The target is a PinQ/PinR-type serine recombinase from Enterobacteriaceae, possibly just one domain of it. The site is a largely hydrophobic surface of strands, flanking helices and loops, where a 64-residue minibinder pairs its own strand with the target's and lays two helices alongside.

Target sequence: MSRVFAYCRVSTLEQTTENQRREIEAAGFAIRSQRLIEEHISGSVAASERPGFIRLLDRMENGDVLIVTKLDRLGRALLQIVGGDKLIIPFC

Starting binder: QNEEGPSITFHTNDPEILIAALKHFVKRNKLSKEEIRALRKRIRKLKNFSKKEKHQILAFLKSI

Predicted complex (target, then binder):
């Protein structure tokens, strides 16, 4: 029904996307791999300048859900985000 | 059940990410002043952000 996307910025050093996927699944998300967007880019790059993030925003349609969190806080931060607050952005 | 019109649901704990998304969608979707006012009310209620982080987000929305 609703499409659920996740965006994770990944440090270019030694980190692997498989650890992040496992944490998302442990938090209770069934994320399809094509909707888990992982971008390997320095944290010093502003969010508005991250091409993978901007392309993801361009893909968003009415009814879509986007989950974005920092990689190094994915487990506990993800549970807090999912369990608590939502921001609904109008889509004209 | 949702009385709001078409929308995107957004979950984040990063204020920089949220501001980047708001910049994108306010422009692309040409949100009205009433819709921006509604967003400010929602942002004040968010639990994922500190007071300082909320001030940063709200200042952006007031500038537009």
């Amino acid at each position: 029904m609703s499409r659920v996307f996740a965006y994770c910025r990944v440090s270019t050093l030694e980190q692997t996307t498989e650890n992040q996927r496992r944490e998302i699944e442990a938090a209770g998300f069934a994320i399809r791999s094509q909707r888990l967007i992982e971008e390997h880019i320095s944290g010093s790059v502003a969010a508005s300048e991250r091409p993978g993030f901007i392309r993801l925003l361009d893909r968003m349609e009415n009814g879509d859900v986007l989950i974005v969190t920092k990689l190094d806080r994915l487990g506990r931060a993800l549970l807090q985000i999912v369990g608590g607050d939502k921001l609904i952005i109008p889509f004209c | 059940q949702n009385e709001e019109g078409p929308s995107i649901t957004f979950h984040t704990n990063d204020p920089e990410i949220l501001i980047a998304a708001l910049k994108h969608f306010v422009k692309r979707n040409k949100l009205s002043k009433e819709e921006i006012r509604a967003l400010r009310k929602r942002i004040r209620k968010l639990k994922n952000f500190s007071k300082k982080e909320k001030h940063q987000i709200l200042a952006f929305l007031k500038s537009i």

All structures and effects on binding here are a prediction model's presumably reasonable guesses, not measurements. Swaps are always in the binder, and each trial starts from the baseline, the best design so far.

## Trial 1: N13S and N48G

Binder Asn13 rests on target Ile81, and Asn48 hydrogen-bonds through its backbone to target Asp85. Our model suggests that these swaps hinder recognition, so the baseline stays. Ser13 only grazes target Gln80, and Gly48 lets go of Asp85, perhaps because glycine loosens the loop.

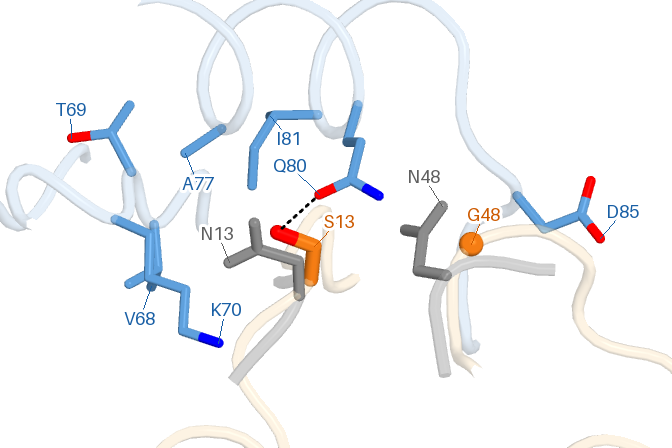
N13S and N48G near target Gln80, Ile81 and Asp85, with old side chains gray, new ones orange and target residues blue. These views use one predicted model apiece and draw its polar contacts as dashes; the discussion ignores those that don't recur across predictions.

## Trial 2: T9R and F10E

Both binder residues pair with target strands, and Phe10 lies against target Leu66, Val68 and Ile89. Edited this way, the binder is predicted to bind far less strongly. No reliable complex emerges, plausibly because glutamate brings a charge into a greasy pocket, though arginine may contribute.

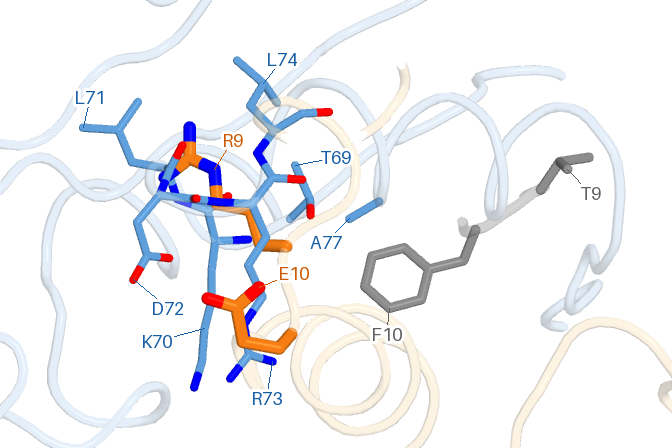
T9R and F10E overlaid on the baseline pose, with target Lys70, Leu71 and Arg73.

## Trial 3: F10M and R28K

Binder Phe10 fills that pocket, while Arg28 hydrogen-bonds to the target backbone at Leu57, Asp58 and Met60. The pair is expected to leave binding about as is, and is not kept. Met10 still reaches target Leu66 and Ile89, and Lys28 retains the Asp58 bond, so the pocket apparently needs no aromatic ring.

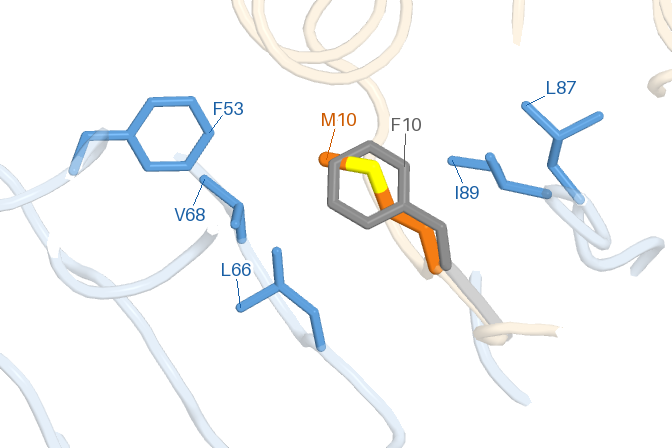
F10M among target Leu66, Val68 and Ile89.

## Trial 4: A20I and E35N

Binder Ala20 sits against target Ala47 and Ser48, and Glu35 against target Pro90. Predicted engagement wanes with this variant. Ile20 trades Ser48 for target Arg50 and Phe53, while Asn35 hardly reaches Pro90. The bulkier isoleucine may shift the helix, but neither swap is isolated.

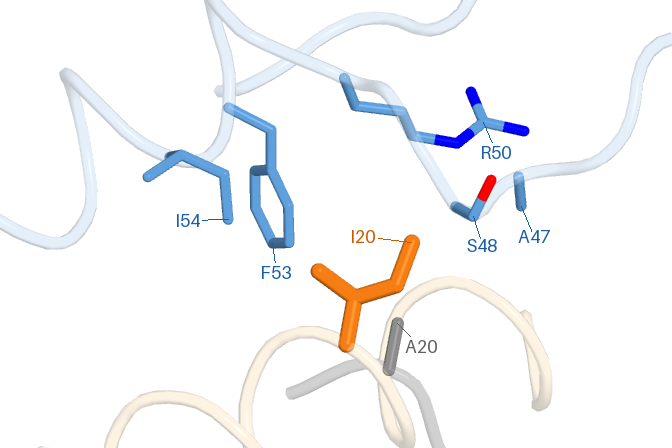
A20I beside target Ala47, Arg50 and Phe53.

## Trial 5: F10W and F25L

Binder Phe10 and Phe25 both touch target Ile89, with Phe25 also meeting target Leu57. This variant is one to drop, with far worse predicted binding. It finds no dependable placement: tryptophan may overfill the pocket while leucine leaves a gap nearby.

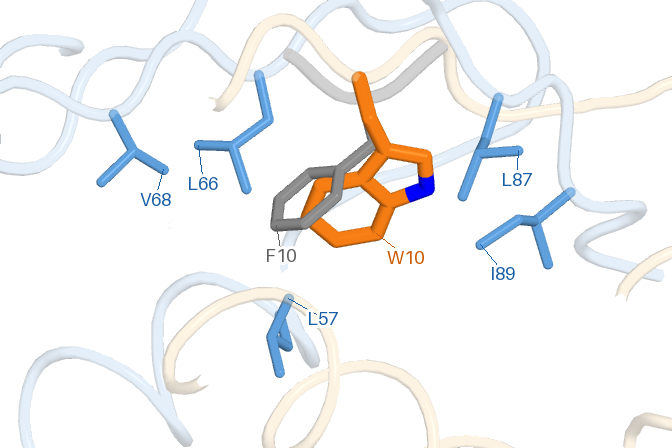
F10W among target Leu66, Leu87 and Ile89.

## Trial 6: P6T and N13L

Binder Pro6 lies against target Asn62 and Phe91, and Asn13 against target Ile81. Our model suggests that the swaps hinder recognition. Thr6 keeps the backbone bond to Phe91 but loses the packing, and Leu13 moves to target Gln80. Losing proline's rigid ring could be part of the cost.

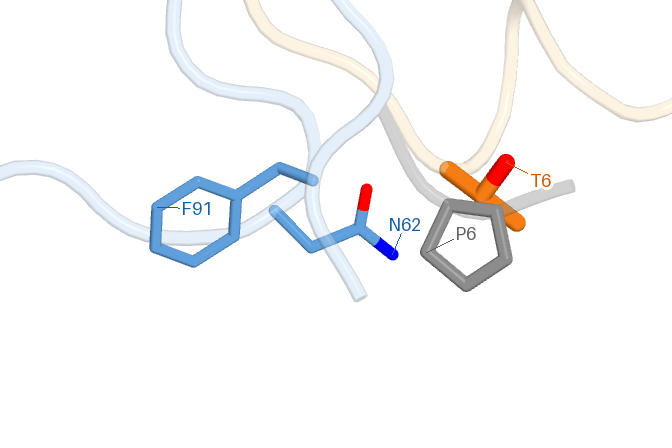
P6T beside target Asn62 and Phe91.

## Trial 7: L31N and L46Y

Binder Leu31 touches target Pro90, and Leu46 touches target Asp85. With these swaps, the binder is predicted to bind about as strongly, so the baseline stands. Asn31 nearly loses Pro90, while Tyr46 spreads across target Asp85, Lys86 and Leu87. The loss and gain may cancel.

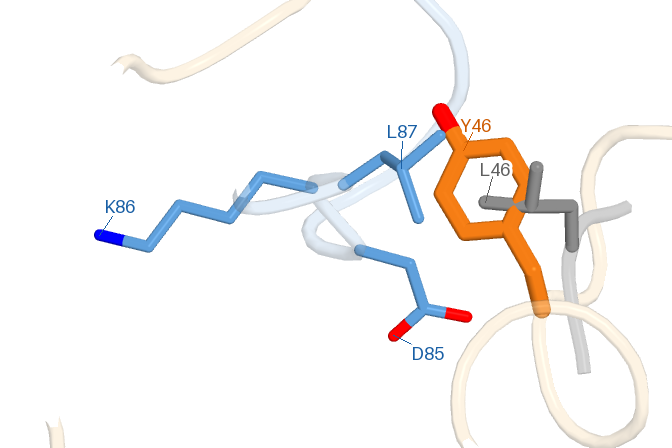
L46Y beside target Asp85, Lys86 and Leu87.

## Trial 8: I8K and L22F

Binder Ile8 nestles against target Met60 and Phe91, whereas Leu22 only brushes target Leu87 and Ile89. The pair is expected to weaken binding greatly. The complex becomes uncertain, probably because lysine's charge suits those nonpolar neighbors poorly, although Phe22 could also crowd the interface.

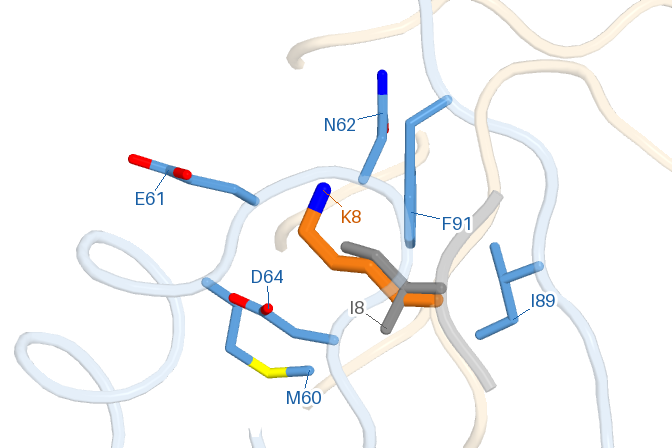
I8K near target Met60, Ile89 and Phe91.

## Trial 9: D14N and N48G

Binder Asp14 skims target Lys70, and Asn48 holds target Asp85. Modelled engagement wanes. Neither new residue keeps a stable contact. A second setback involving N48G suggests that the Asp85 contact matters, though both came with another swap.

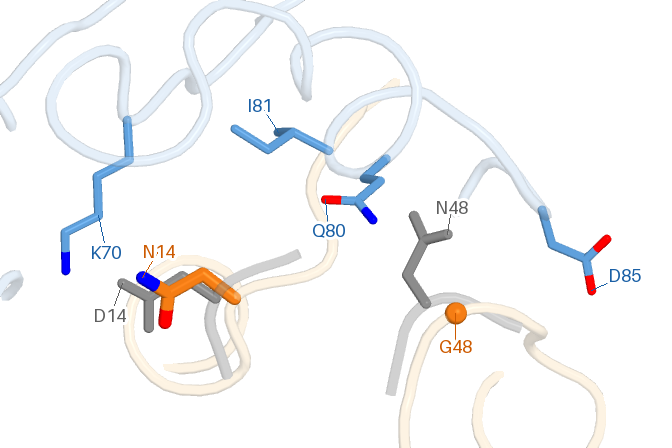
D14N and N48G with target Lys70 and Asp85.

## Trial 10: I8H and I17E

Binder Ile8 contacts target Met60 and Phe91, and Ile17 contacts target Phe53 and Val68. This one is a drop, predicted to bind far worse. The model cannot place it with confidence, likely because two hydrophobic patches now face polar side chains.

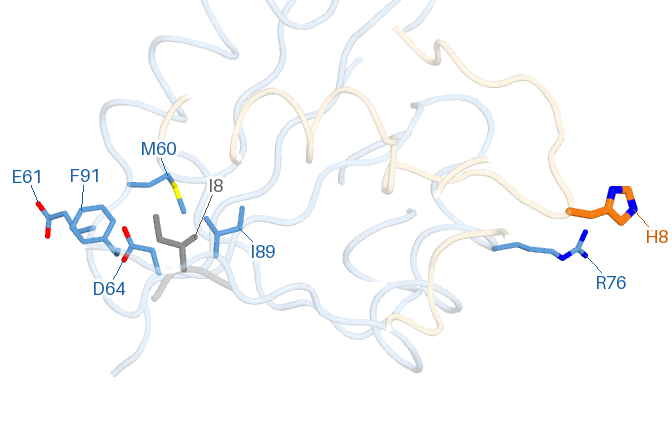
I8H overlaid on the baseline pose, with target Met60, Ile89 and Phe91.

## Trial 11: F10Y and E35D

Binder Phe10 occupies the pocket around target Leu66, and Glu35 leans on target Pro90. Our model suggests that these swaps hinder recognition. Asp35 keeps Pro90, and Tyr10 keeps target Leu66 and Ile89 but not Val68. Tyrosine's hydroxyl may be unwelcome in such nonpolar surroundings.

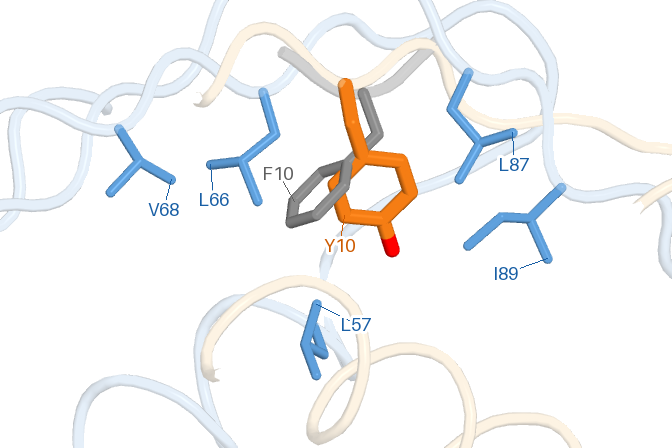
F10Y among target Leu66, Val68 and Ile89.

## Trial 12: H11Y and R42Q

Binder His11 touches target Ile67, Ile81 and Lys86, and Arg42 lies on target Leu87 and Ile88. So edited, the binder is predicted to bind more strongly, and it becomes the baseline.

Tyr11 gives up histidine's hydrogen bonds to the backbone of target Ile81 and Asp85, but keeps the strand pairing and adds packing that includes target Phe29 and Val65. Gln42 gains a hydrogen bond to the backbone of Ile88. Either the broader ring contact or the new bond could explain the gain.

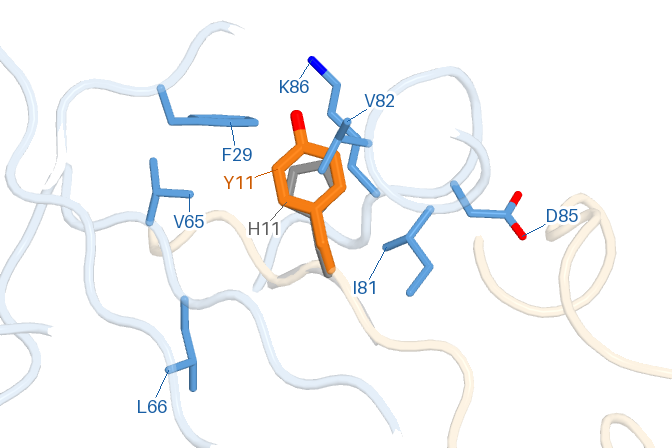
H11Y among target Phe29, Val65, Ile81 and Lys86.

## Trial 13: N13K and E35G

In this baseline, binder Asn13 hydrogen-bonds to target Thr69 and touches Ile81, while Glu35 still meets target Pro90. The swaps are expected to improve binding, and both carry forward. Lys13 hydrogen-bonds to target Gln80, Gly35 largely releases Pro90, and binder Arg28 gains a salt bridge with target Asp58. Lysine's long reach and polar tip may supply what serine and leucine could not, though G35E may share the credit.

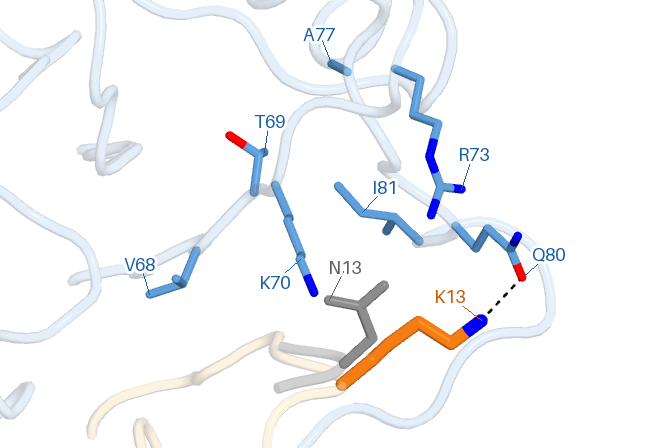
N13K near target Thr69, Gln80 and Ile81.

## Trial 14: A21V and L46M

Binder Ala21 touches target Leu57, and Leu46 touches target Asp85. Predicted engagement persists essentially unchanged, as does the baseline. Met46 keeps Asp85, and Val21 picks up target Phe53 as binder Ile17 loses it, which looks like an even trade.

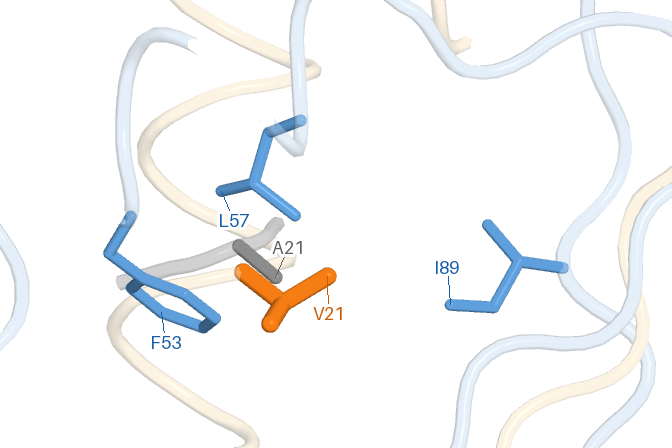
A21V beside target Phe53 and Leu57.

## Trial 15: F10I and F25Y

Binder Phe10 contacts target Leu66, Val68 and Ile89, and Phe25 contacts target Leu57, Ile89 and Phe91. The variant is a keeper, predicted to bind better, and is the new baseline. Ile10 exchanges Val68 for packing against target Leu87, while Tyr25 leaves Ile89 and hydrogen-bonds to the backbone of Leu57. Isoleucine's preference for strands and a well-partnered hydroxyl could both help.

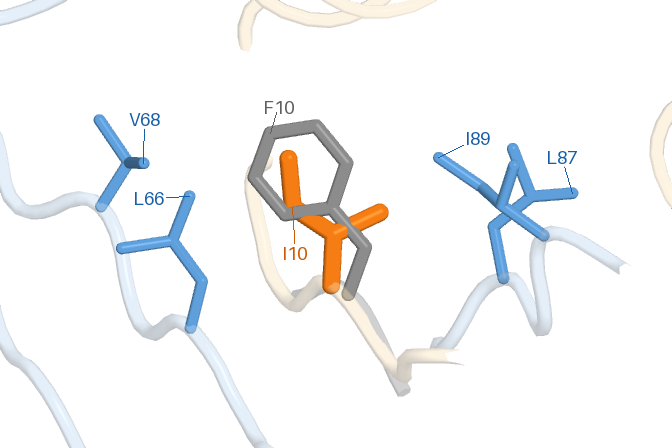
F10I among target Leu66, Leu87 and Ile89.

## Trial 16: Y11F and L18N

Binder Tyr11 sits among target Phe29, Val65, Ile67, Ile81 and Lys86, and Leu18 covers target Leu87. Our model suggests that this pair severely hinders recognition. There is no trustworthy pose to inspect. Making position 18 polar is a likely cause, but the lost tyrosine hydroxyl cannot be excluded.

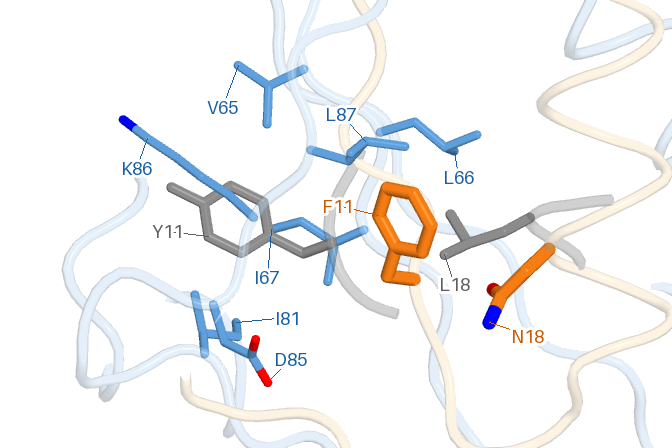
Y11F and L18N overlaid on the baseline pose, with target Val65, Ile81 and Leu87.

## Trial 17: I10V and K30M

Binder Ile10 touches target Leu66, Leu87 and Ile89, while Lys30 rests on target Phe91 and pairs backbones with Cys92. After these swaps, predicted binding is about as strong, so the baseline stays. Val10 loses only the Leu87 packing, and Met30 keeps both contacts, which apparently need no charge.

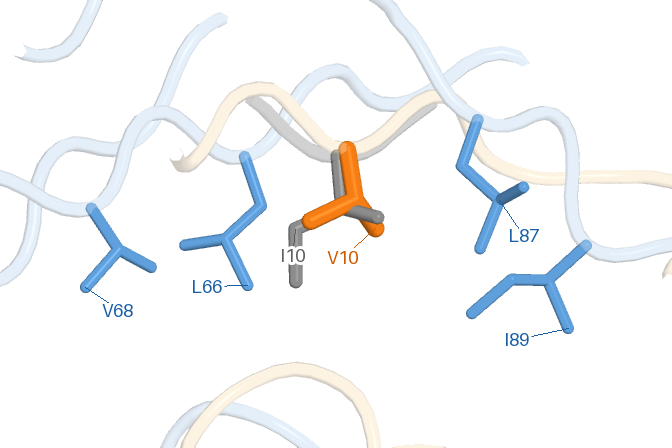
I10V among target Leu66, Leu87 and Ile89.

## Trial 18: I10G and L18N

Binder Ile10 and Leu18 both press against target Leu87. These swaps are expected to weaken binding sharply. No convincing complex forms, presumably because glycine empties the pocket and loosens the strand while asparagine removes neighboring hydrophobic cover.

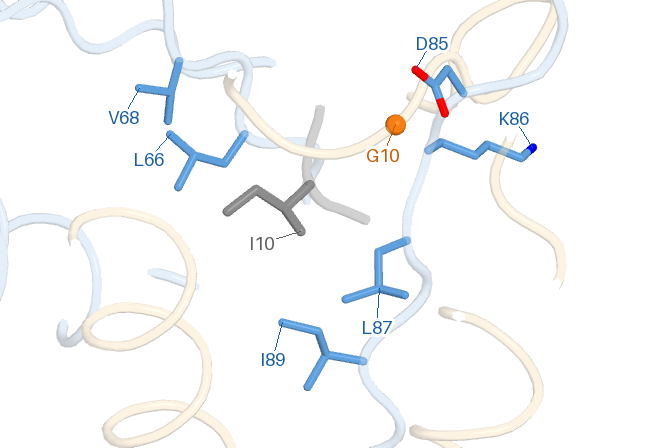
I10G overlaid on the baseline pose, with target Leu66, Leu87 and Ile89.

## What this target wants

The best design comes from trial 15. It carries F10I, H11Y, N13K, F25Y, E35G and R42Q, and is predicted to bind far better than the start, with a confidently modelled interface.

Final binder: QNEEGPSITIYTKDPEILIAALKHYVKRNKLSKEGIRALRKQIRKLKNFSKKEKHQILAFLKSI

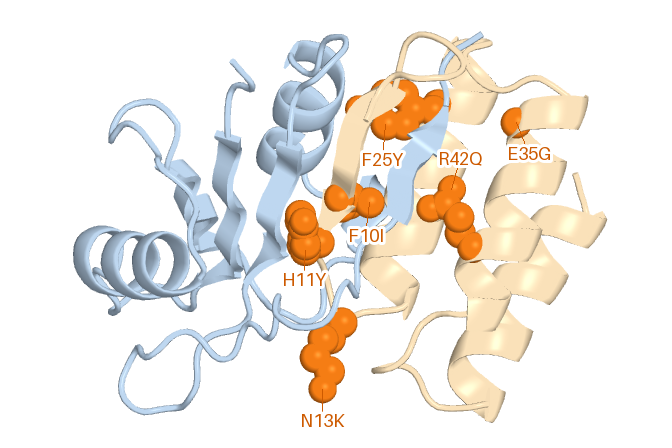
The final complex, with the target pale blue, the binder pale orange and side chains changed from the start as orange spheres.

Since the swaps came in pairs, individual preferences are inferences. The predictions favor a binder strand that pairs with the target backbone on both sides, with isoleucine at 8, a moderately sized hydrophobic residue such as isoleucine or valine at 10, and tyrosine at 11. On the binder's first helix, they favor hydrophobic Ile17 and Leu18, and probably a small residue at 20.

Around that core, they favor polar groups with a partner: binder Lys13 with target Gln80, Tyr25 with target Leu57, Gln42 with target Ile88, and Asn48 with target Asp85. Binder positions 21, 28, 30, 31 and 46 appear to tolerate the swaps tried. The changes to avoid are charged or polar side chains at 8, 10, 17 and 18, tryptophan or glycine at 10, and probably glycine at 48.